The target was an HTH deoR-type domain-containing protein from Pediococcus.

Target sequence: MTFKERQALRKQATIELNLGNIGEYEKLMRKAREANPDYETPLEKFWGSNNVKVVKRRKMVKELVEAGWDKKEIIERCGATDTTIRKDIRILKEIGTIKDKQEIS

Starting antibody Fv: VH: QITLKESGPTLVKPTQTLTLTCTFSGFSFTTASIEISWIRQPPGKALEWLASIMYEVPPFNNPSLKSRLTVTKDTSKNQVVLTMTNMDPVDTATYYCARTYREGGRKSGFDVWGQGTLVTVSS VL: DIQMTQSPSSLSTSVGDRVTITCRASQGVRNKLAWYQQKPGKAPKLLIYAASTLQSGVASRFSGSGSGTDFTFTISSLQPEDVATYFCQQYSSGRPTFGQGTKLEIK

Structure prediction before any mutation:
């Protein structure tokens, strides 16, 4: 596996992490690590419980947006602030999980 | 044909824990477009929403009852389970499960209900 | 929570008459309002959602109108099988709430 192929796996793993797919993140990181077992990225070193909470919330936000929930309903269901949910939606759009022009009323 | 059916005990004693099962058929509970809810009705009184659950989303419980309610699901058995702790005679009611769906972002009302089960909490 | 208040609490009228029931929300609910029919010993049946959209399979004599806080449910010509209790319900928030019901009887 080439350096560019390993880099692509790590980029995809970061996307899966931001989507709340912790199992898929771990699979992709393990695959990239097995191809070069002596290397650990800075991102792997920073992984912690706070990232898991953010990942779970963003997975919930993604599911609710795709189901057609409006922002007020999402805020209430997630128990988070408007600012937090706006940031989640922005990030989900930036990584291509939710379309840039998807309306959330 | 879409169906929901409640099952569980019809008589519980005060302080006991109630466990009710909603068994459903005729639709897929594998998307966030379907939500199953527990709703109760004391005799002669208004309906009260208890909790809701979706496939990929944690359950959402009525805040006035939050510490008493647990909702779980078993998709392999097409079941949603309500657990309600510390039952009191004021909790005597008919308990329903019901569903809503979303299509094109539009939420339905509760379009399918179970027949309901009367739970009596005797002192 | 959003309180739903129905009026009247009961109503007795004749077959063929026009029936009107009102529902008021303590806060604006846009058009996120449903109407249900419930007969003794039976589960509620959805008649109308989104304030005015008739549920599939529901007779055209049933209708609804309103938005915001004030809503009206109408039976254009009462039939004997319409004897029931009728409830409004808001779903503007994730915490649905129901009206206390209006019991409809035939004279």
């Amino acid at each position: 596996m080439t350096f560019k192929e390993r880099q692509a796996l790590r980029k995809q793993a970061t996307i899966e992490l931001n989507l709340g797919n912790i199992g898929e993140y771990e699979k992709l990181m393990r695959k990239a690590r097995e191809a070069n077992p002596d290397y650990e990225t800075p991102l792997e070193k920073f992984w912690g419980s706070n990232n898991v909470k953010v990942v779970k919330r963003r997975k919930m936000v993604k599911e609710l947006v795709e189901a057609g929930w409006d922002k007020k309903e999402i805020i209430e269901r997630c128990g988070a602030t408007d600012t937090t949910i706006r940031k989640d939606i922005r990030i989900l759009k930036e990584i291509g999980t939710i379309k840039d022009k998807q309306e959330i009323s | 044909q879409i169906t929901l059916k409640e099952s569980g005990p019809t008589l519980v004693k005060p302080t006991q824990t109630l466990t009710l099962t909603c068994t459903f058929s005729g639709f897929s509970f594998t998307t966030a477009s379907i939500e199953i809810s527990w709703i109760r009705q004391p005799p002669g009184k208004a309906l009260e929403w208890l909790a809701s659950i979706m496939y990929e989303v944690p359950p959402f419980n009525n805040p006035s009852l939050k510490s008493r309610l647990t909702v779980t699901k078993d998709t392999s058995k097409n079941q949603v389970v309500l657990t309600m702790t510390n039952m009191d005679p004021v909790d005597t009611a008919t308990y329903y499960c019901a569903r809503t769906y979303r299509e094109g972002g539009r939420k339905s009302g509760f379009d399918v209900w179970g027949q309901g089960t009367l739970v009596t909490v005797s002192s | 929570d959003i309180q739903m208040t129905q009026s009247p609490s009961s109503l007795s009228t004749s077959v063929g008459d026009r029936v009107t029931i009102t529902c008021r929300a303590s806060q604006g609910v846009r058009n996120k309002l449903a109407w249900y029919q419930q007969k003794p010993g039976k589960a509620p049946k959805l008649l109308i959602y989104a304030a005015s959209t008739l549920q599939s399979g529901v007779a055209s004599r049933f209708s609804g109108s309103g938005s915001g806080t004030d809503f009206t449910f109408t039976i254009s010509s009462l039939q004997p099988e319409d004897v029931a209790t009728y409830f409004c319900q808001q779903y503007s928030s994730g915490r649905p709430t129901f009206g206390q019901g209006t019991k409809l009887e035939i004279k």

All structures and binding effects described here were computed with a model, and none was measured.

Round 1 changed H:phenylalanine 60 to isoleucine and L:arginine 95 to leucine (H: and L: mark the heavy and light chains, target residues have no prefix, and each chain is numbered sequentially). H:Phe60, in CDR-H2, had rested against Glu76 and Arg77, while L:Arg95, in CDR-L3, had formed a salt bridge with Glu76. The binder bearing both mutations was predicted to stick about as well as the parent sequence, meaning the best design so far, which stayed in place. The isoleucine kept only Arg77, the leucine found no lasting partner, and a salt bridge from H:Glu56 to Lys59 disappeared. The lost contacts apparently contributed little.

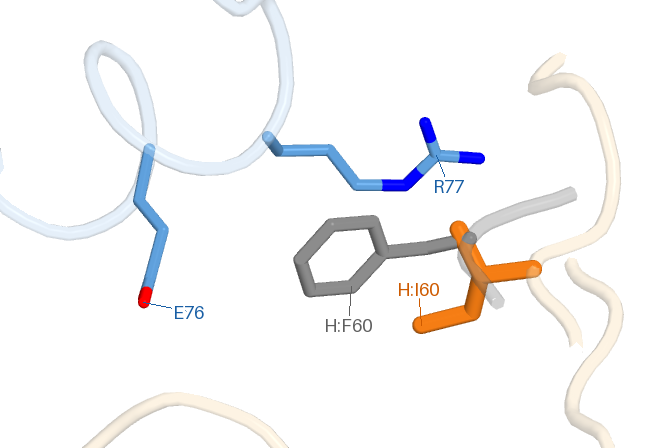
H:Phenylalanine 60 to isoleucine beside Glu76 and Arg77, with the old side chain gray, the new one orange and target residues blue. In every panel, a dashed line is a polar contact in that particular model; the text follows the consensus of the predictions, so the two can differ.

Round 2 changed H:glutamate 56 to serine in CDR-H2 and L:serine 92 to aspartate in CDR-L3. The glutamate had paired with Lys59 and leaned on Glu63, while L:Ser92 had only grazed Glu73. Relative to the parent sequence, the mutations made the predicted interaction stronger, and both were kept. H:Ser56 hydrogen-bonded to Glu63, L:Asp92 formed a salt bridge with Lys72, and L:Ser93 gained a hydrogen bond to Glu76, although L:Arg30 now sat near the like-charged Lys72. Either the new charge pair or the removal of an acid beside Glu63 could have helped.

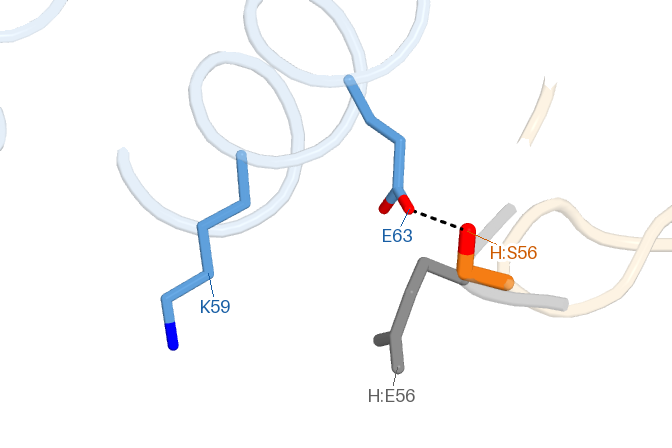
H:Glutamate 56 to serine, with target residues Lys59 and Glu63.

Round 3 changed L:serine 93 to tyrosine, at the CDR-L3 position bonded to Glu76. This variant was predicted to bind less tightly than the parent sequence and was dropped. The tyrosine lay against Lys72 and gave up the hydrogen bond, suggesting that a small polar group suited this spot better than a bulky ring.

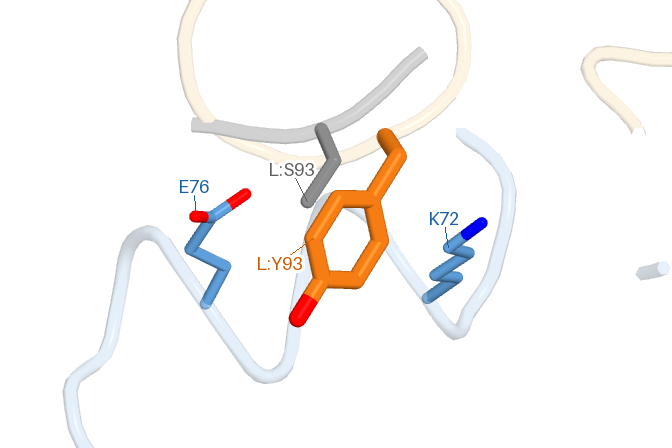
L:Serine 93 to tyrosine, with Lys72 and Glu76.

Round 4 changed H:methionine 54 to glycine and L:aspartate 92 to glutamate. The methionine, in CDR-H2, had touched Trp69, and the aspartate had paired with Lys72. The outcome for computed binding was essentially no change, so neither was kept. L:Glu92 preserved the salt bridge, while the glycine left Trp69 and L:Ser93 lost its hydrogen bond. New contacts from H:Glu35 to Trp69 and from H:Lys107 to Glu73 may have compensated.

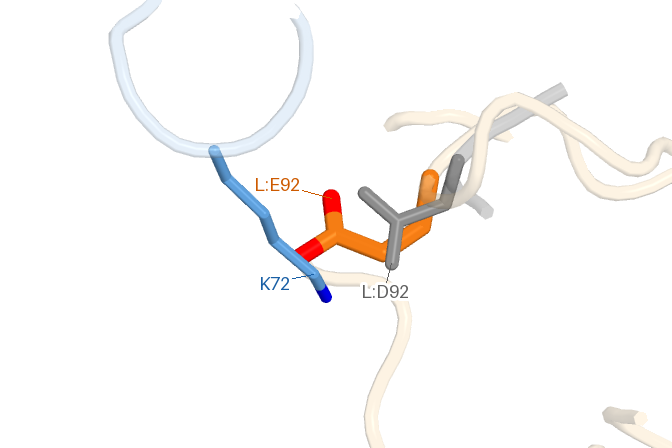
L:Aspartate 92 to glutamate, with Lys72.

Round 5 changed L:glycine 94 to leucine in CDR-L3, where the glycine had made a backbone hydrogen bond to Glu76. The resulting binder was predicted to engage the target far more tightly than the parent sequence did, and it became the new parent. The leucine retained that bond and nestled among Trp69, Glu73, Glu76 and Arg77. Elsewhere, H:Arg102 reached Gly68 and L:Asp92 settled against Lys72, while H:Glu35 lost its salt bridge with Arg77. The likely gain was burial of nonpolar surface, since both a tryptophan ring and the carbon stems of charged side chains can accommodate a leucine.

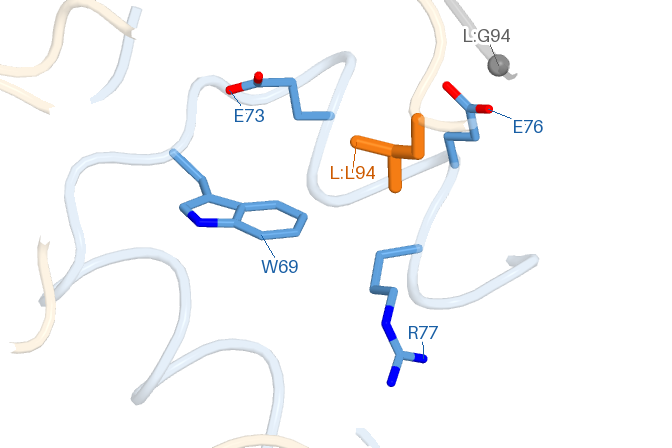
L:Glycine 94 to leucine, with Trp69, Glu73, Glu76 and Arg77.

Round 6 changed H:serine 56 to arginine and H:proline 58 to tyrosine, both in CDR-H2. The serine had hydrogen-bonded to Glu63, and the proline's backbone to Arg77. Against the target, the modelled variant performed on par with the parent sequence and was not adopted. The arginine touched Glu63 without forming a salt bridge, while the tyrosine kept the backbone bond and leaned on Met60 and Arg77. Neither position seemed very selective.

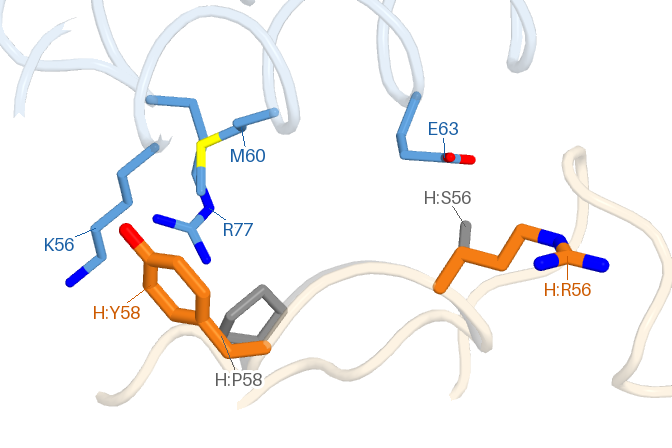
H:Proline 58 to tyrosine and H:serine 56 to arginine, with Lys56, Met60, Glu63 and Arg77.

Round 7 tested H:proline 58 to tyrosine alone, again at the backbone link to Arg77. The binder bearing it was expected to stick about as well as the parent sequence, which was retained. The ring met Lys56, Met60 and Arg77, and H:Val57 reached Glu63, but H:Arg102 lost touch with Gly68. The backbone bond survived, and it may have mattered more than the side chain.

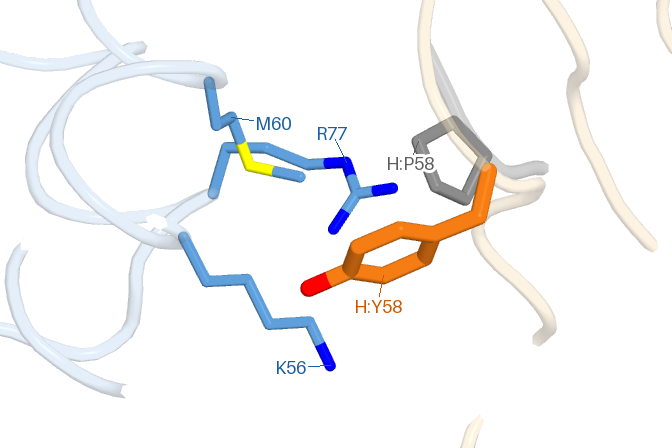
H:Proline 58 to tyrosine, with Lys56, Met60 and Arg77.

Round 8 changed L:arginine 30 to glutamine and L:leucine 94 to histidine. The arginine, in CDR-L1, had paired with Asp70 while lying against Lys72, and the leucine had filled the patch between Trp69 and Arg77. Relative to the parent sequence, the pair made the predicted interaction far weaker and was discarded. The glutamine had no stable contact. The histidine hydrogen-bonded to Glu76 but abandoned Trp69, Glu73 and Arg77. The H:Glu35 salt bridge returned, but apparently could not offset the combined loss of nonpolar packing and the Asp70 pairing.

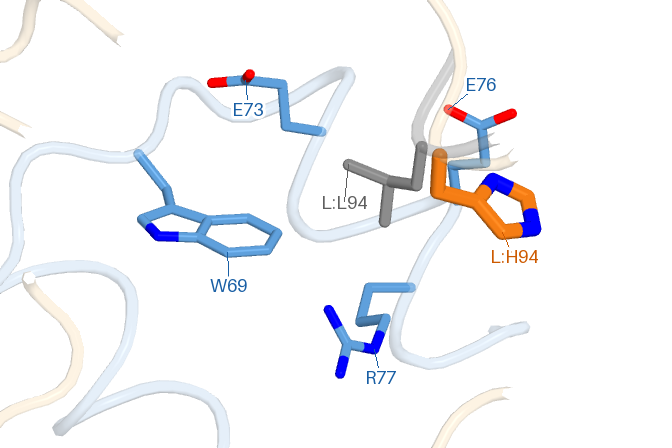
L:Leucine 94 to histidine, with Trp69, Glu73, Glu76 and Arg77.

Round 9 changed H:proline 59 to tryptophan in CDR-H2 and H:arginine 102 to glutamine in CDR-H3. The proline had merely brushed Arg77, whereas the arginine had stretched across Gly68 and Trp69 and formed a salt bridge with Glu73. This variant was predicted to bind much less tightly than the parent sequence and was set aside. The glutamine touched Trp69 and bonded to the Ala67 backbone, but had no charge to offer Glu73. The tryptophan found no regular partner, and H:Pro58 lost its bond to Arg77, so either mutation could have been costly.

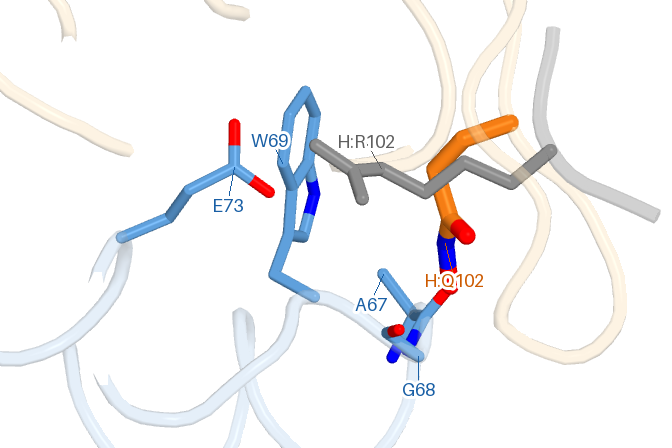
H:Arginine 102 to glutamine, with Ala67, Gly68, Trp69 and Glu73.

Round 10 changed H:arginine 102 to leucine and L:aspartate 92 to isoleucine, replacing the salt bridge partners of Glu73 and Lys72. The outcome for predicted binding was a steep decline, and the parent sequence stood. The model could not place this variant reliably, so its contacts were unknown. Removing complementary charges from both chains was a plausible cause.

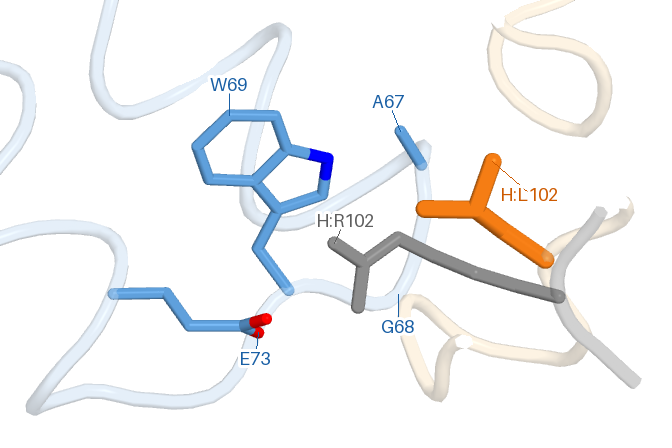
H:Arginine 102 to leucine, laid onto the earlier design's pose, with Ala67, Gly68, Trp69 and Glu73.

Round 11 changed L:serine 93 to lysine and L:leucine 94 to histidine. Both old residues had bonded to Glu76, and the leucine had also covered Trp69, Glu73 and Arg77. The binder bearing these mutations was predicted to engage the target far less tightly than the parent sequence did, and it went no further. The lysine only skimmed Glu76 despite its opposite charge, and the histidine again contacted Glu76 alone. The resemblance to round 8 pointed toward the lost leucine, though neither round isolated it.

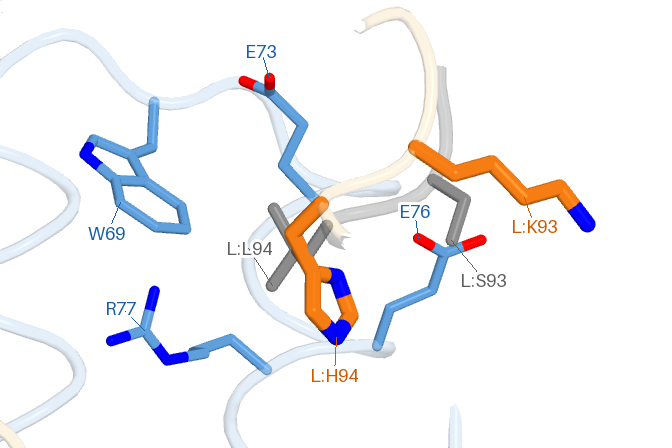
L:Leucine 94 to histidine and L:serine 93 to lysine, with Trp69, Glu73, Glu76 and Arg77.

Round 12 changed H:arginine 102 to aspartate and L:serine 93 to asparagine. The arginine had spanned Gly68, Trp69 and Glu73, and the serine had bonded to Glu76. Against the target, the variant was computed to perform far worse than the parent sequence and was rejected. No dependable structure emerged, but an aspartate near Glu73 would probably have turned attraction into repulsion.

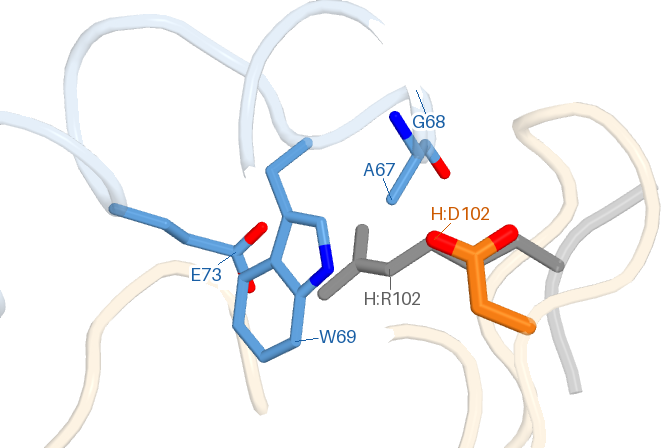
H:Arginine 102 to aspartate, with Ala67, Gly68, Trp69 and Glu73.

Round 13 changed H:threonine 30 to asparagine and L:aspartate 92 to serine. The threonine, in CDR-H1, had made no consistent contact, while the aspartate had held Lys72. The binder bearing both was predicted to stick far worse than the parent sequence, which was kept. The asparagine also stayed clear of the target, and the serine scarcely reached Lys72. The missing salt bridge was the likelier cause, consistent with the tolerance for glutamate in round 4.

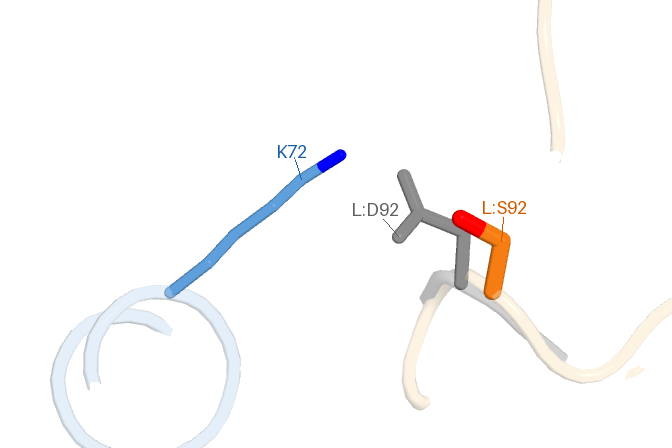
L:Aspartate 92 to serine, with Lys72.

Round 14 changed H:methionine 54 to isoleucine, where the methionine had rested on Trp69. Relative to the parent sequence, this made the modelled interaction weaker, and it was not carried forward. The isoleucine still touched Trp69, though H:Ser56 no longer pressed against Glu63. The contacts did not clearly explain the decline. Since glycine had been tolerated in round 4, albeit in another background, the branched shape may have fitted poorly.

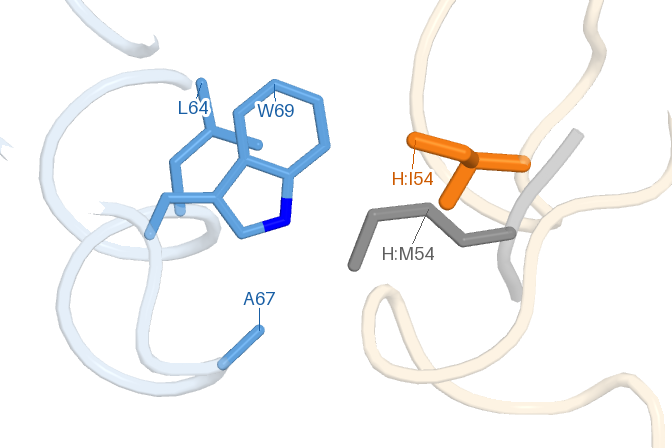
H:Methionine 54 to isoleucine, with Leu64, Ala67 and Trp69.

Round 15 changed H:arginine 102 to glutamine and L:arginine 30 to tyrosine. These arginines had formed salt bridges with Glu73 and Asp70, respectively. The variant was predicted to bind much less tightly than the parent sequence and was dropped. The glutamine lay along Gly68 and Trp69 and bonded to the Ala67 backbone, but the tyrosine made no lasting contact. H:Pro58 also lost its bond to Arg77, and L:Leu94 came off Trp69. As in round 9, neutral contacts seemed a poor substitute for charge pairing.

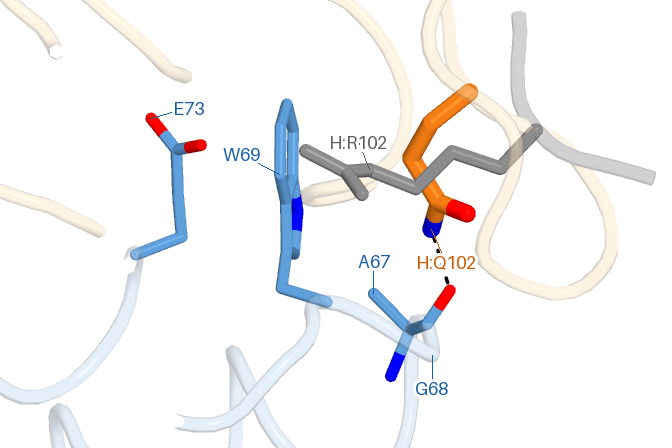
H:Arginine 102 to glutamine, beside Ala67, Gly68, Trp69 and Glu73.

Round 16 changed H:serine 56 to arginine and H:phenylalanine 60 to aspartate. The serine had bonded to Glu63, and the phenylalanine by now only grazed Arg77. The outcome for predicted binding was no real change, leaving the parent sequence in place. The arginine touched Glu63 and the aspartate touched Arg77, but neither formed a salt bridge, perhaps explaining why opposite charges brought no benefit.

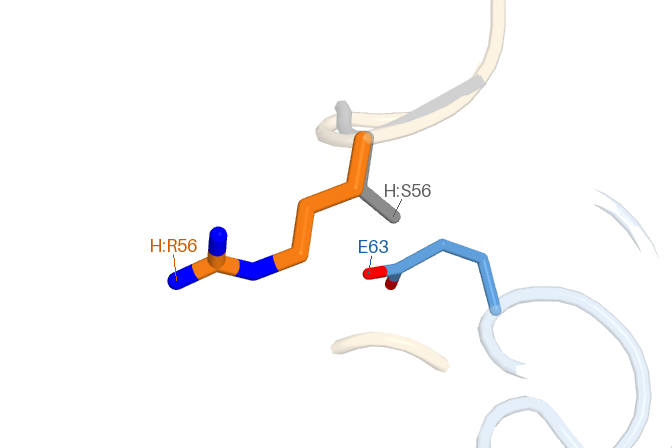
H:Serine 56 to arginine, with Glu63.

Round 17 changed H:serine 33 to glycine in CDR-H1 and L:proline 96 to leucine in CDR-L3. Neither old residue had been in regular contact with the target. The binder bearing both was predicted to engage it more tightly than the parent sequence did, and became the new parent. The glycine just brushed Ala67, the leucine stayed off the target, and H:Val57 gained contact with Glu63. These small shifts did not readily explain the gain, although either mutation might have altered how its loop settled.

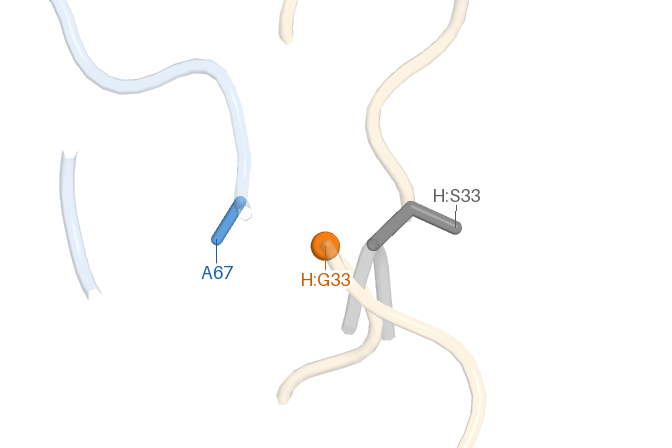
H:Serine 33 to glycine, with Ala67.

Round 18 changed H:lysine 107 to arginine in CDR-H3, where the lysine had made only glancing contact with Glu73. Against the target, the variant was predicted to perform on par with the parent sequence and was not kept. The arginine's contact was just as marginal, so the same charge in a different shape apparently added nothing.

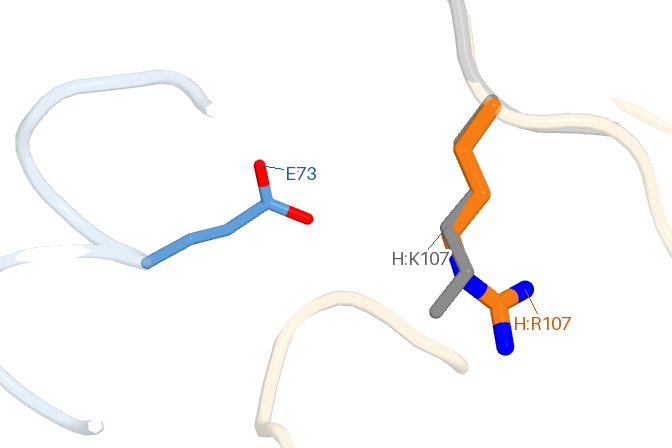
H:Lysine 107 to arginine, with Glu73.

The best design overall came from round 17 and was predicted to bind far better than the start, with a confidently modelled interface. It carried H:serine 33 to glycine, H:glutamate 56 to serine, L:serine 92 to aspartate, L:glycine 94 to leucine and L:proline 96 to leucine.

Final sequence: VH: QITLKESGPTLVKPTQTLTLTCTFSGFSFTTAGIEISWIRQPPGKALEWLASIMYSVPPFNNPSLKSRLTVTKDTSKNQVVLTMTNMDPVDTATYYCARTYREGGRKSGFDVWGQGTLVTVSS VL: DIQMTQSPSSLSTSVGDRVTITCRASQGVRNKLAWYQQKPGKAPKLLIYAASTLQSGVASRFSGSGSGTDFTFTISSLQPEDVATYFCQQYDSLRLTFGQGTKLEIK

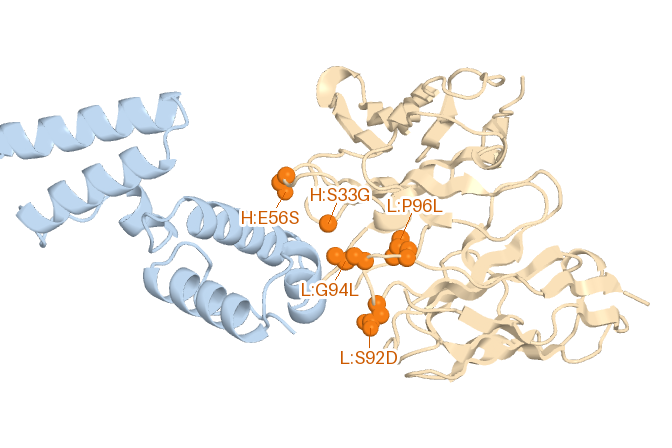
The whole final complex, with the target pale blue, the binder pale orange and the side chains that differ from the start as orange spheres.

The predictions favored a binder with a nonpolar anchor surrounded by matched charges. The anchor was L:Leu94, seated among Trp69, Glu73, Glu76 and Arg77, and its benefit was the only one shown by a single mutation. Paired mutations supported an acid at L:92 for Lys72 and an arginine at H:102 to cover Trp69 and pair with Glu73. L:Arg30 opposite Asp70 also looked useful, though it was only ever replaced alongside another central residue. A small hydrogen-bonding side chain at L:93 suited Glu76.

CDR-H2 extended the interface over Met60, Glu63, Leu64 and Arg77 and was more forgiving at H:56, H:58 and H:60, while methionine was preferred to isoleucine at H:54. H:Gly33 and L:Leu96 were favored together, for unclear reasons. The predictions argued against a bulky ring at L:93, histidine in place of the leucine anchor, and any combination that stripped the charge from H:102 or L:92.